# Exploring a minibinder's interface with a YqaI family protein

The target is a YqaI family protein from Bacillaceae: MPPVENPMVIDALWNDREKHWGTDALGDEIIEGDSIVEIDGETILEDNLEDYLVEHLGARYTLAK

The starting minibinder is: SPALAEALVYYIGANSSVYRVYKKQLSERELYEVIDENRDEMMRIVMEEFRKSGSPEAALRLAARKIKQVLRAGVRARILEKQAAQ

Co-folded model of the target and the binder:
Amino acid sequence: MPPVENPMVIDALWNDREKHWGTDALGDEIIEGDSIVEIDGETILEDNLEDYLVEHLGARYTLAK
Amino acid sequence: SPALAEALVYYIGANSSVYRVYKKQLSERELYEVIDENRDEMMRIVMEEFRKSGSPEAALRLAARKIKQVLRAGVRARILEKQAAQ
């Protein structure tokens, strides 16, 4: 474990990597710690929910008439 | 630099999932116009994220996420404006 305990090696690894966790239903990368929503076994970044509604559920922006 | 930031804005915007998803309601020309209308704000985002970050990869990812939010808001506004004009 000595290489892992070296502060310079640990710092370099830390600076070089955000931990990839997965890919959301819109195709965007998810990093560990991101806010996600799960719907029907799919994972969606919270900030992508509107896009999910449009693409996967047929939502449309419009005005009430 | 401002020139690089501008180039990144158009690259990020045109490759955004927002650009792809909303082609059902706006033409590609209209989507590009929304990017153009918000260019200065998006450029500020790019420059600020790269100033703040010690990692170019993280800066680009965070900038792209924030630019997507600006783009989505602009796209929504354009769609509603078109609906109001009917």
């Amino acid at each position: 474990m000595p290489p892992v305990e070296n502060p310079m090696v640990i710092d370099a690894l830390w600076n070089d990597r955000e931990k990839h966790w997965g890919t959301d239903a819109l195709g965007d990368e998810i990093i560990e710690g991101d806010s996600i929503v799960e719907i029907d076994g799919e994972t969606i970044l919270e900030d992508n929910l509107e896009d999910y509604l449009v693409e996967h559920l047929g939502a449309r922006y419009t005005l009430a008439k | 630099s401002p020139a690089l930031a501008e180039a990144l804005v158009y690259y990020i915007g045109a490759n955004s999932s927002v650009y792809r998803v909303y082609k059902k309601q706006l033409s590609e020309r209209e989507l590009y116009e929304v990017i153009d209308e918000n260019r200065d704000e998006m450029m500020r985002i790019v420059m600020e994220e790269f100033r703040k970050s010690g990692s170019p990869e993280a800066a680009l990812r965070l900038a792209a996420r924030k630019i997507k939010q600006v783009l989505r808001a602009g796209v929504r506004a354009r769609i509603l404006e078109k609906q109001a004009a009917q």

All structures and outcomes here are computed predictions, not measurements.

## Round 1: Q83I

The binder's Q83, on helix 4, hydrogen-bonds to target T62 and rests against L63. According to the prediction, the Q83I variant binds better than the starting design, so the substitution is kept.

Isoleucine packs against both residues, and a backbone hydrogen bond forms with target K65. Nonpolar contact may be worth more here than glutamine's hydrogen bond.

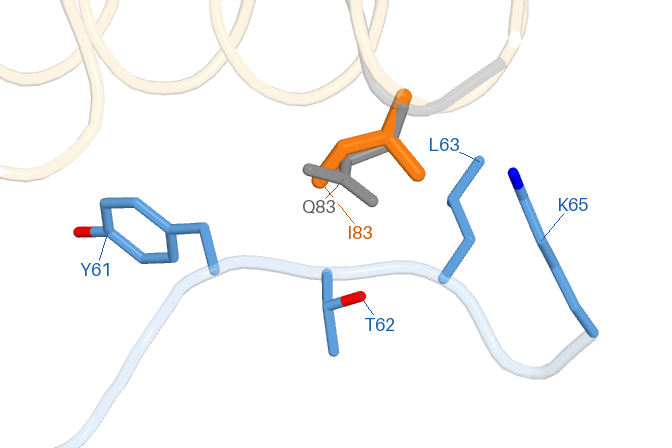
Q83I beside target Y61, T62, L63 and K65, with the old side chain gray, the new one orange and target residues blue. Throughout, dashed lines are the polar contacts of just the one model drawn; a bond that most other predictions lack is treated as absent in the text.

## Round 2: V21L and S55H

On binder helix 2, V21 nestles against target D51, V54 and E55, while loop residue S55 hydrogen-bonds to the backbone of target D16. Carrying V21L and S55H, the binder forms a weaker predicted interaction than the best design so far.

Leucine loses touch with target V54, and histidine engages target R17 instead of D16. Either change could be responsible.

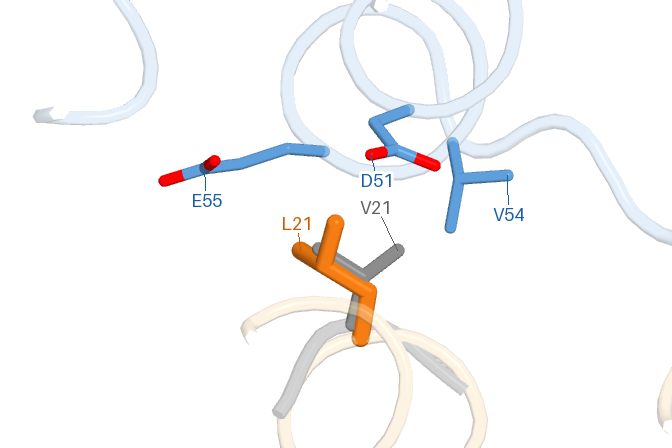
V21L with target D51, V54 and E55.

## Round 3: S53A

The binder's S53 sits in a loop without any consistent target contact. For modelled binding, S53A makes little difference, and it is not kept. Alanine forms no lasting contact either, which probably explains the result.

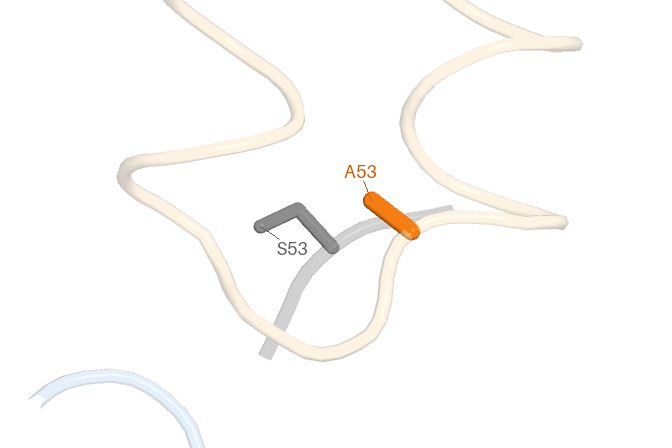
S53A, with no target residue near enough to draw.

## Round 4: R20Y and V21N

Binder R20 forms a salt bridge with target E55, and V21 lies against target D51, V54 and E55. Together, R20Y and V21N mark a large predicted regression from the best design so far.

The binder can no longer be placed reliably on the target. Losing a charge pair and making a packing residue polar are both plausible causes.

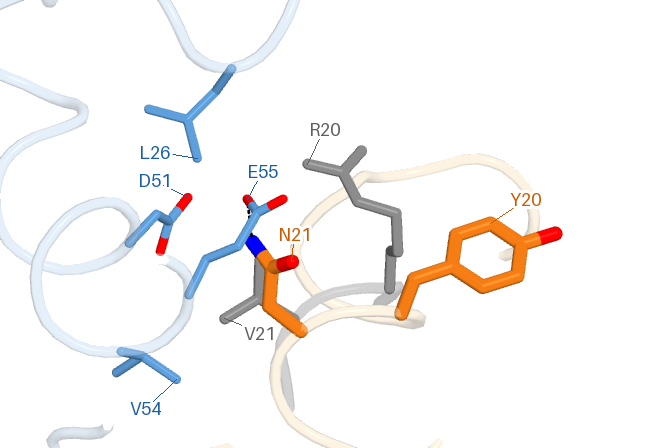
R20Y and V21N with target L26, D51, V54 and E55.

## Round 5: R61H

From helix 4, binder R61 makes salt bridges with target E18 and E29 and leans on I31. For the R61H variant, predicted affinity declines.

Histidine retains the contact with target I31 but neither salt bridge. Shorter and mostly uncharged, it seems a poor partner for these glutamates.

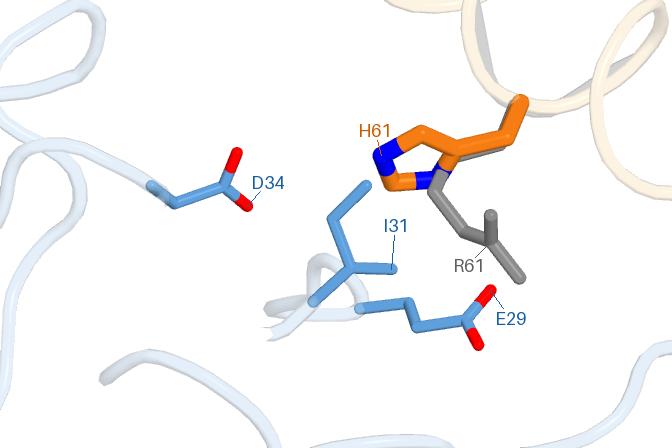
R61H with target E29, I31 and D34, the old binder overlaid on the new pose.

## Round 6: Q25W, M42A and I83Q

The binder's loop residue Q25 touches target R60 and hydrogen-bonds to the Y61 backbone. Binder M42, on helix 3, has no regular target partner, while I83 packs against target T62 and L63. With Q25W, M42A and I83Q, the variant is predicted to bind worse than the best design so far.

Tryptophan contacts target V54 and R60 but drops the hydrogen bond, and the restored glutamine lacks isoleucine's packing. Undoing round 1 probably contributes, so the tryptophan cannot be judged alone.

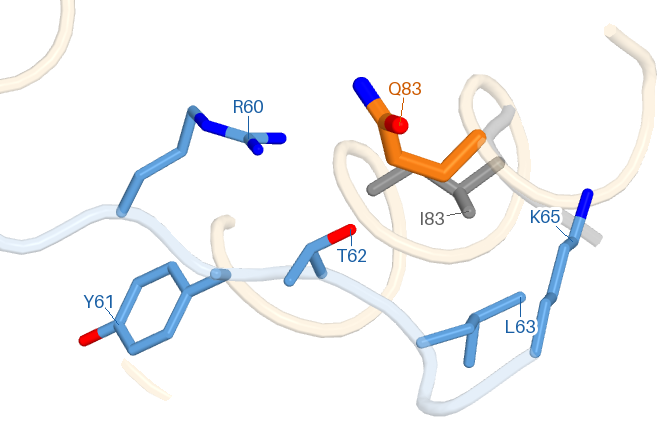
I83Q with target R60, Y61, T62, L63 and K65.

## Round 7: R65Y

Binder R65, on helix 4, hydrogen-bonds to the backbone of target E29 and forms a salt bridge with D34. With R65Y, the modelled interaction is weaker than that of the best design so far.

Tyrosine merely grazes target D47, and binder R61 loses its bridge to target E18. This acidic patch appears to favor arginine's charge and hydrogen-bond donors over an aromatic ring.

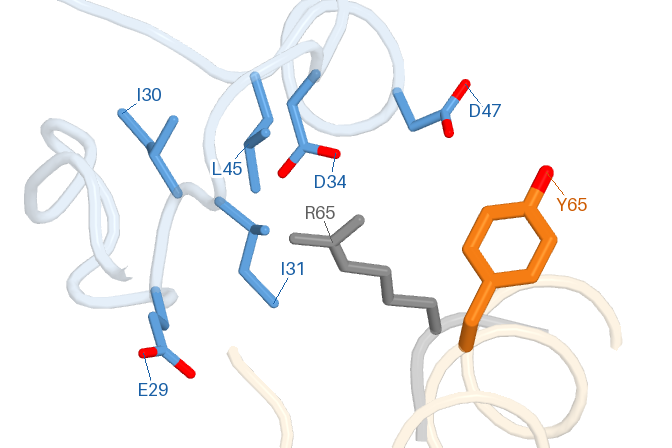
R65Y with target E29, I30, I31, D34, L45 and D47.

## Round 8: I79M

Further along helix 4, binder I79 rests on target Y61. I79M is harmful to predicted binding.

Methionine still meets that tyrosine, but binder Y22 loses its hydrogen bond to target D51, and binder Q25 releases target R60 and Y61. The stiffer, branched isoleucine may help keep these neighbors in position.

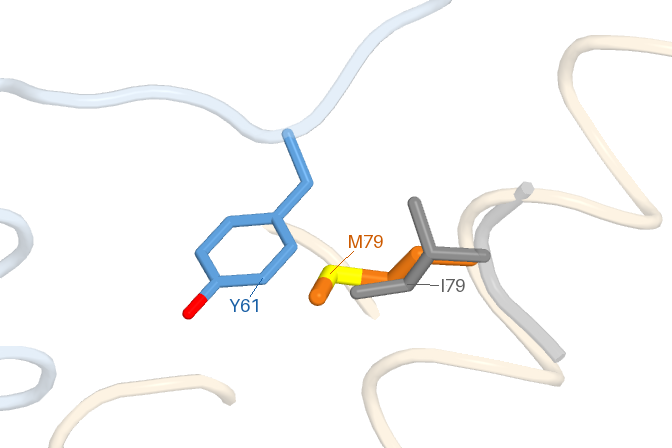
I79M with target Y61.

## Round 9: E28D, Q69K and G74K

Binder Q69, on helix 4, brushes target D47, while binder E28 (helix 3) and G74 (helix 4) make no sustained target contact. E28D, Q69K and G74K bring essentially no predicted change from the best design so far and are set aside.

The new K69 forms a salt bridge with target D47, and the other two stay off the interface. An extra charge pair evidently need not bring a net gain, perhaps because charged groups give up favorable contact with water to meet.

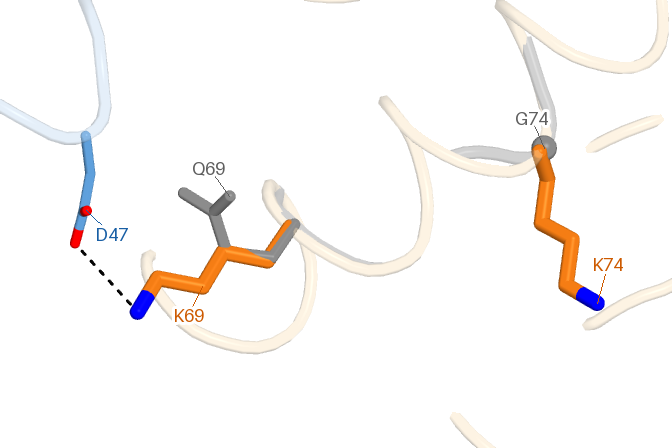
Q69K and G74K with target D47.

## Round 10: V21R, S55I and Q69K

The binder's V21 sits against target D51, V54 and E55, its S55 bonds to target D16, and its Q69 skims target D47. With V21R, S55I and Q69K, expected affinity falls sharply.

No dependable binding arrangement emerges. Q69K was tolerated in round 9, which casts suspicion on the other two. Arginine may be too bulky for valine's place despite the nearby acids, and isoleucine lacks serine's hydroxyl.

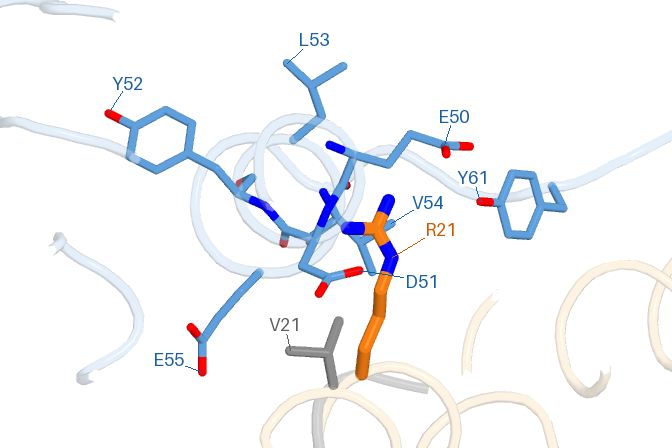
V21R overlaid on the earlier design's pose, with target E50 through E55 and Y61.

## Round 11: L31F, Q69N and V75A

Binder L31 (helix 3) and V75 (helix 4) have no persistent target contacts, and Q69 only grazes target D47. The prediction has the L31F, Q69N and V75A variant binding better than the best design so far, and all three carry forward.

Asparagine hydrogen-bonds to target D47. Binder K68 gains a salt bridge to target D51 and binder R72 a hydrogen bond to target N48, although hydrogen bonds from binder S17 to target D51 and binder Y22 to target Y61 disappear. The shorter amide may fit better, or F31 and A75, both off the interface, may adjust how the helices sit.

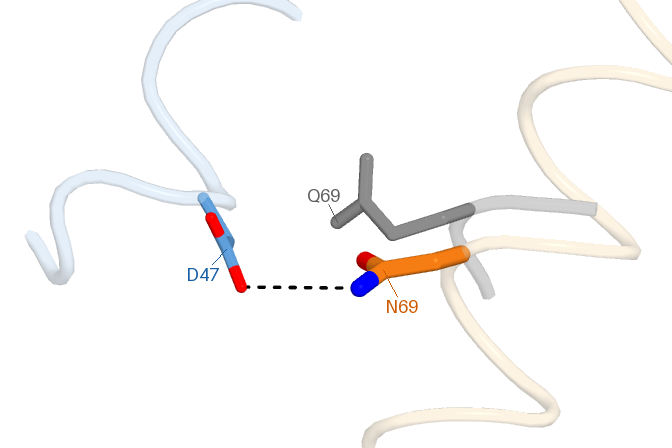
Q69N with target D47.

## Round 12: E57R and N69W

Binder E57, on helix 4, lies near the similarly charged target D16, and binder N69 hydrogen-bonds to target D47. Carrying E57R and N69W, the binder is expected to hold the target more weakly than the best design so far.

Arginine gains a salt bridge with target E29, while tryptophan lies against target D47 without bonding to it. The lost hydrogen bond or added bulk may outweigh the new charge pair.

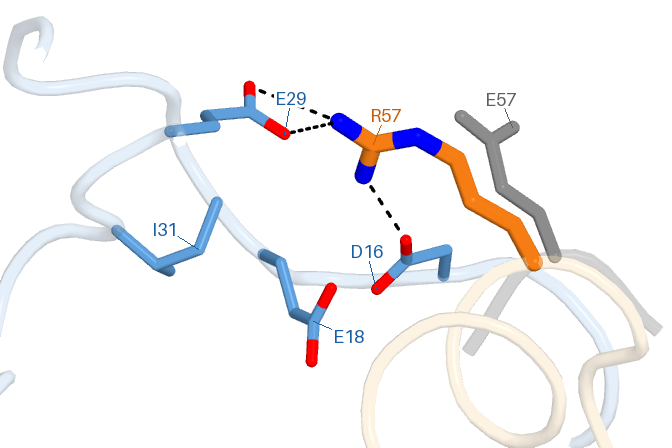
E57R with target D16, E18, E29 and I31.

## Round 13: R20H and E57N

Binder R20 pairs with target E55 and hydrogen-bonds to the L26 backbone, while binder E57 sits near target D16. In combination, R20H and E57N hurt predicted binding.

Histidine scarcely reaches target E55, and asparagine finds no stable partner. Losing arginine's bonds probably costs more than easing charge repulsion returns.

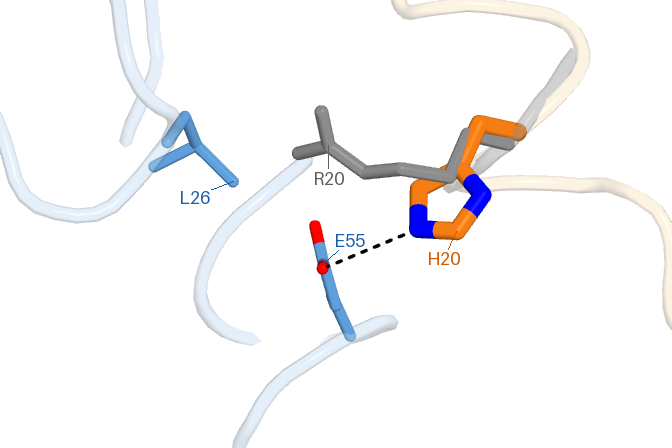
R20H with target L26 and E55.

## Round 14: S55A and R65H

Binder S55 now lacks a consistent target contact, whereas R65 still holds target D34 and the E29 backbone. S55A with R65H is a large predicted step back from the best design so far.

The complex is too uncertain for contacts to be read. R65H is the likelier cause, given round 7, though serine could also matter to the loop's shape.

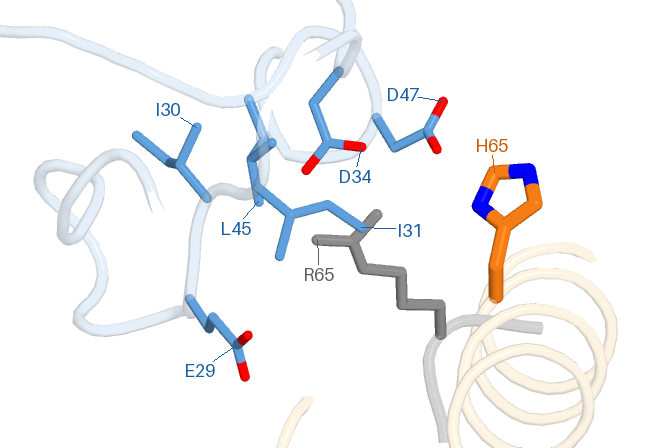
R65H with target E29, I30, I31, D34, L45 and D47.

## Round 15: A58G, R65K and R72E

On binder helix 4, A58 is off the interface, R65 engages target E29 and D34, and R72 contacts target D47, N48 and E50 while bridging to D51. For the A58G, R65K and R72E variant, computed affinity drops steeply.

The binder shifts on the target. Lysine only brushes target D34 and D47, and glutamate puts a negative charge beside target D51. Repulsion and lost bonds probably both contribute, and glycine may loosen the helix.

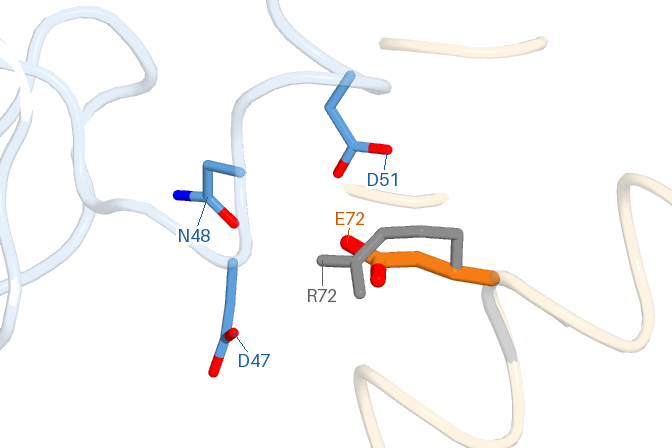
R72E with target D47, N48 and D51, the old binder overlaid on the new pose.

## Round 16: G13A and L62R

Neither binder G13 (helix 1) nor L62 (helix 4) touches the target consistently. The G13A and L62R variant is predicted to bind better than the best design so far, and both substitutions are kept.

Alanine stays off the interface and arginine just grazes target E18, so direct contacts explain little. Alanine may steady its helix, or the added positive charge may suit the acidic surface.

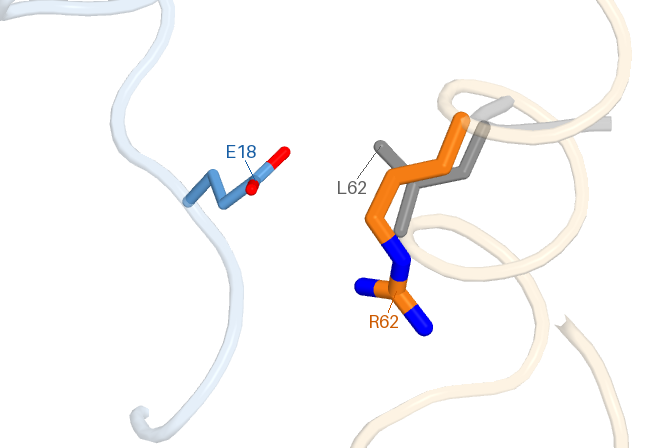
L62R with target E18.

## Round 17: Q25L

Binder Q25 rests against target R60 and hydrogen-bonds to the Y61 backbone. With Q25L, the modelled interaction is far weaker than that of the best design so far.

Leucine cannot make that bond and only skims target V54. Binder V21 and K68 also lose contacts with target D51, and binder N69 its bond to target D47, suggesting that glutamine helps position the wider interface.

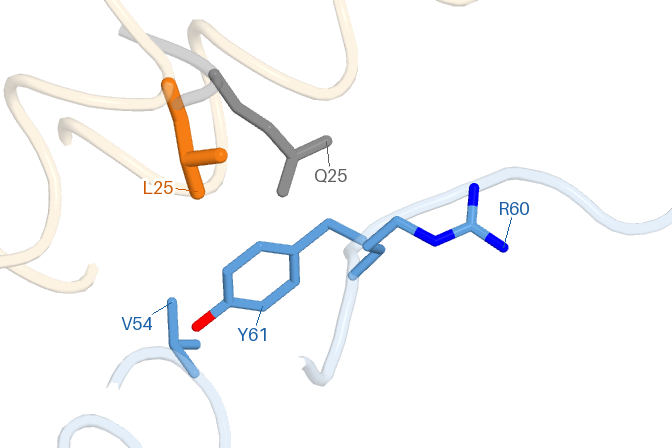
Q25L with target V54, R60 and Y61.

## What this target wants from a binder

The best design overall comes from round 16. It carries G13A, L31F, L62R, Q69N, V75A and Q83I, and is predicted to bind far better than the start, with a confidently modelled interface.

Its sequence is: SPALAEALVYYIAANSSVYRVYKKQLSEREFYEVIDENRDEMMRIVMEEFRKSGSPEAALRRAARKIKNVLRAGARARILEKIAAQ

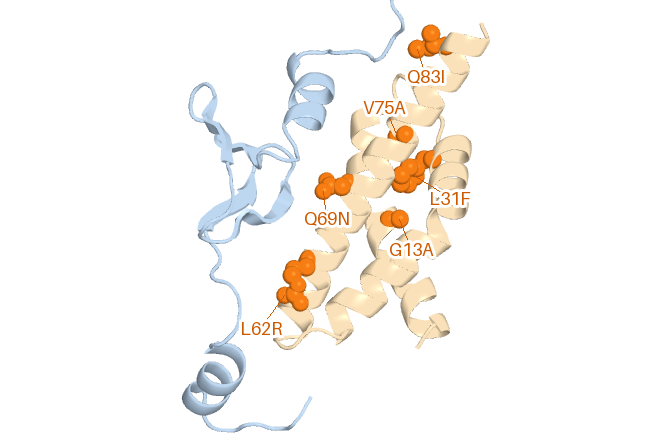
The final complex, with the target pale blue, the binder pale orange and side chains that differ from the start as orange spheres.

The predictions favor long, positive side chains facing the target's acids: binder R20 at target E55, R61 at E18 and E29, R65 at D34, K68 at D28 and D51, and R72 at D51. They also favor hydrogen-bonding amides, with binder Q25 at the target's Y61 backbone and N69, adopted alongside other substitutions, at target D47.

For packing, they favor a compact binder V21 and aromatic Y22 against target V54. Binder R76 and the nonpolar I79, L80 and I83 cover the target stretch from Y61 to L63, with isoleucine preferred over methionine at 79 and over glutamine at 83.

The predictions argue against replacing the salt-bridging arginines, placing an acid opposite target D51, or removing binder Q25's hydrogen bond. Larger or polar residues at binder position 21 also look risky, though none was tried alone.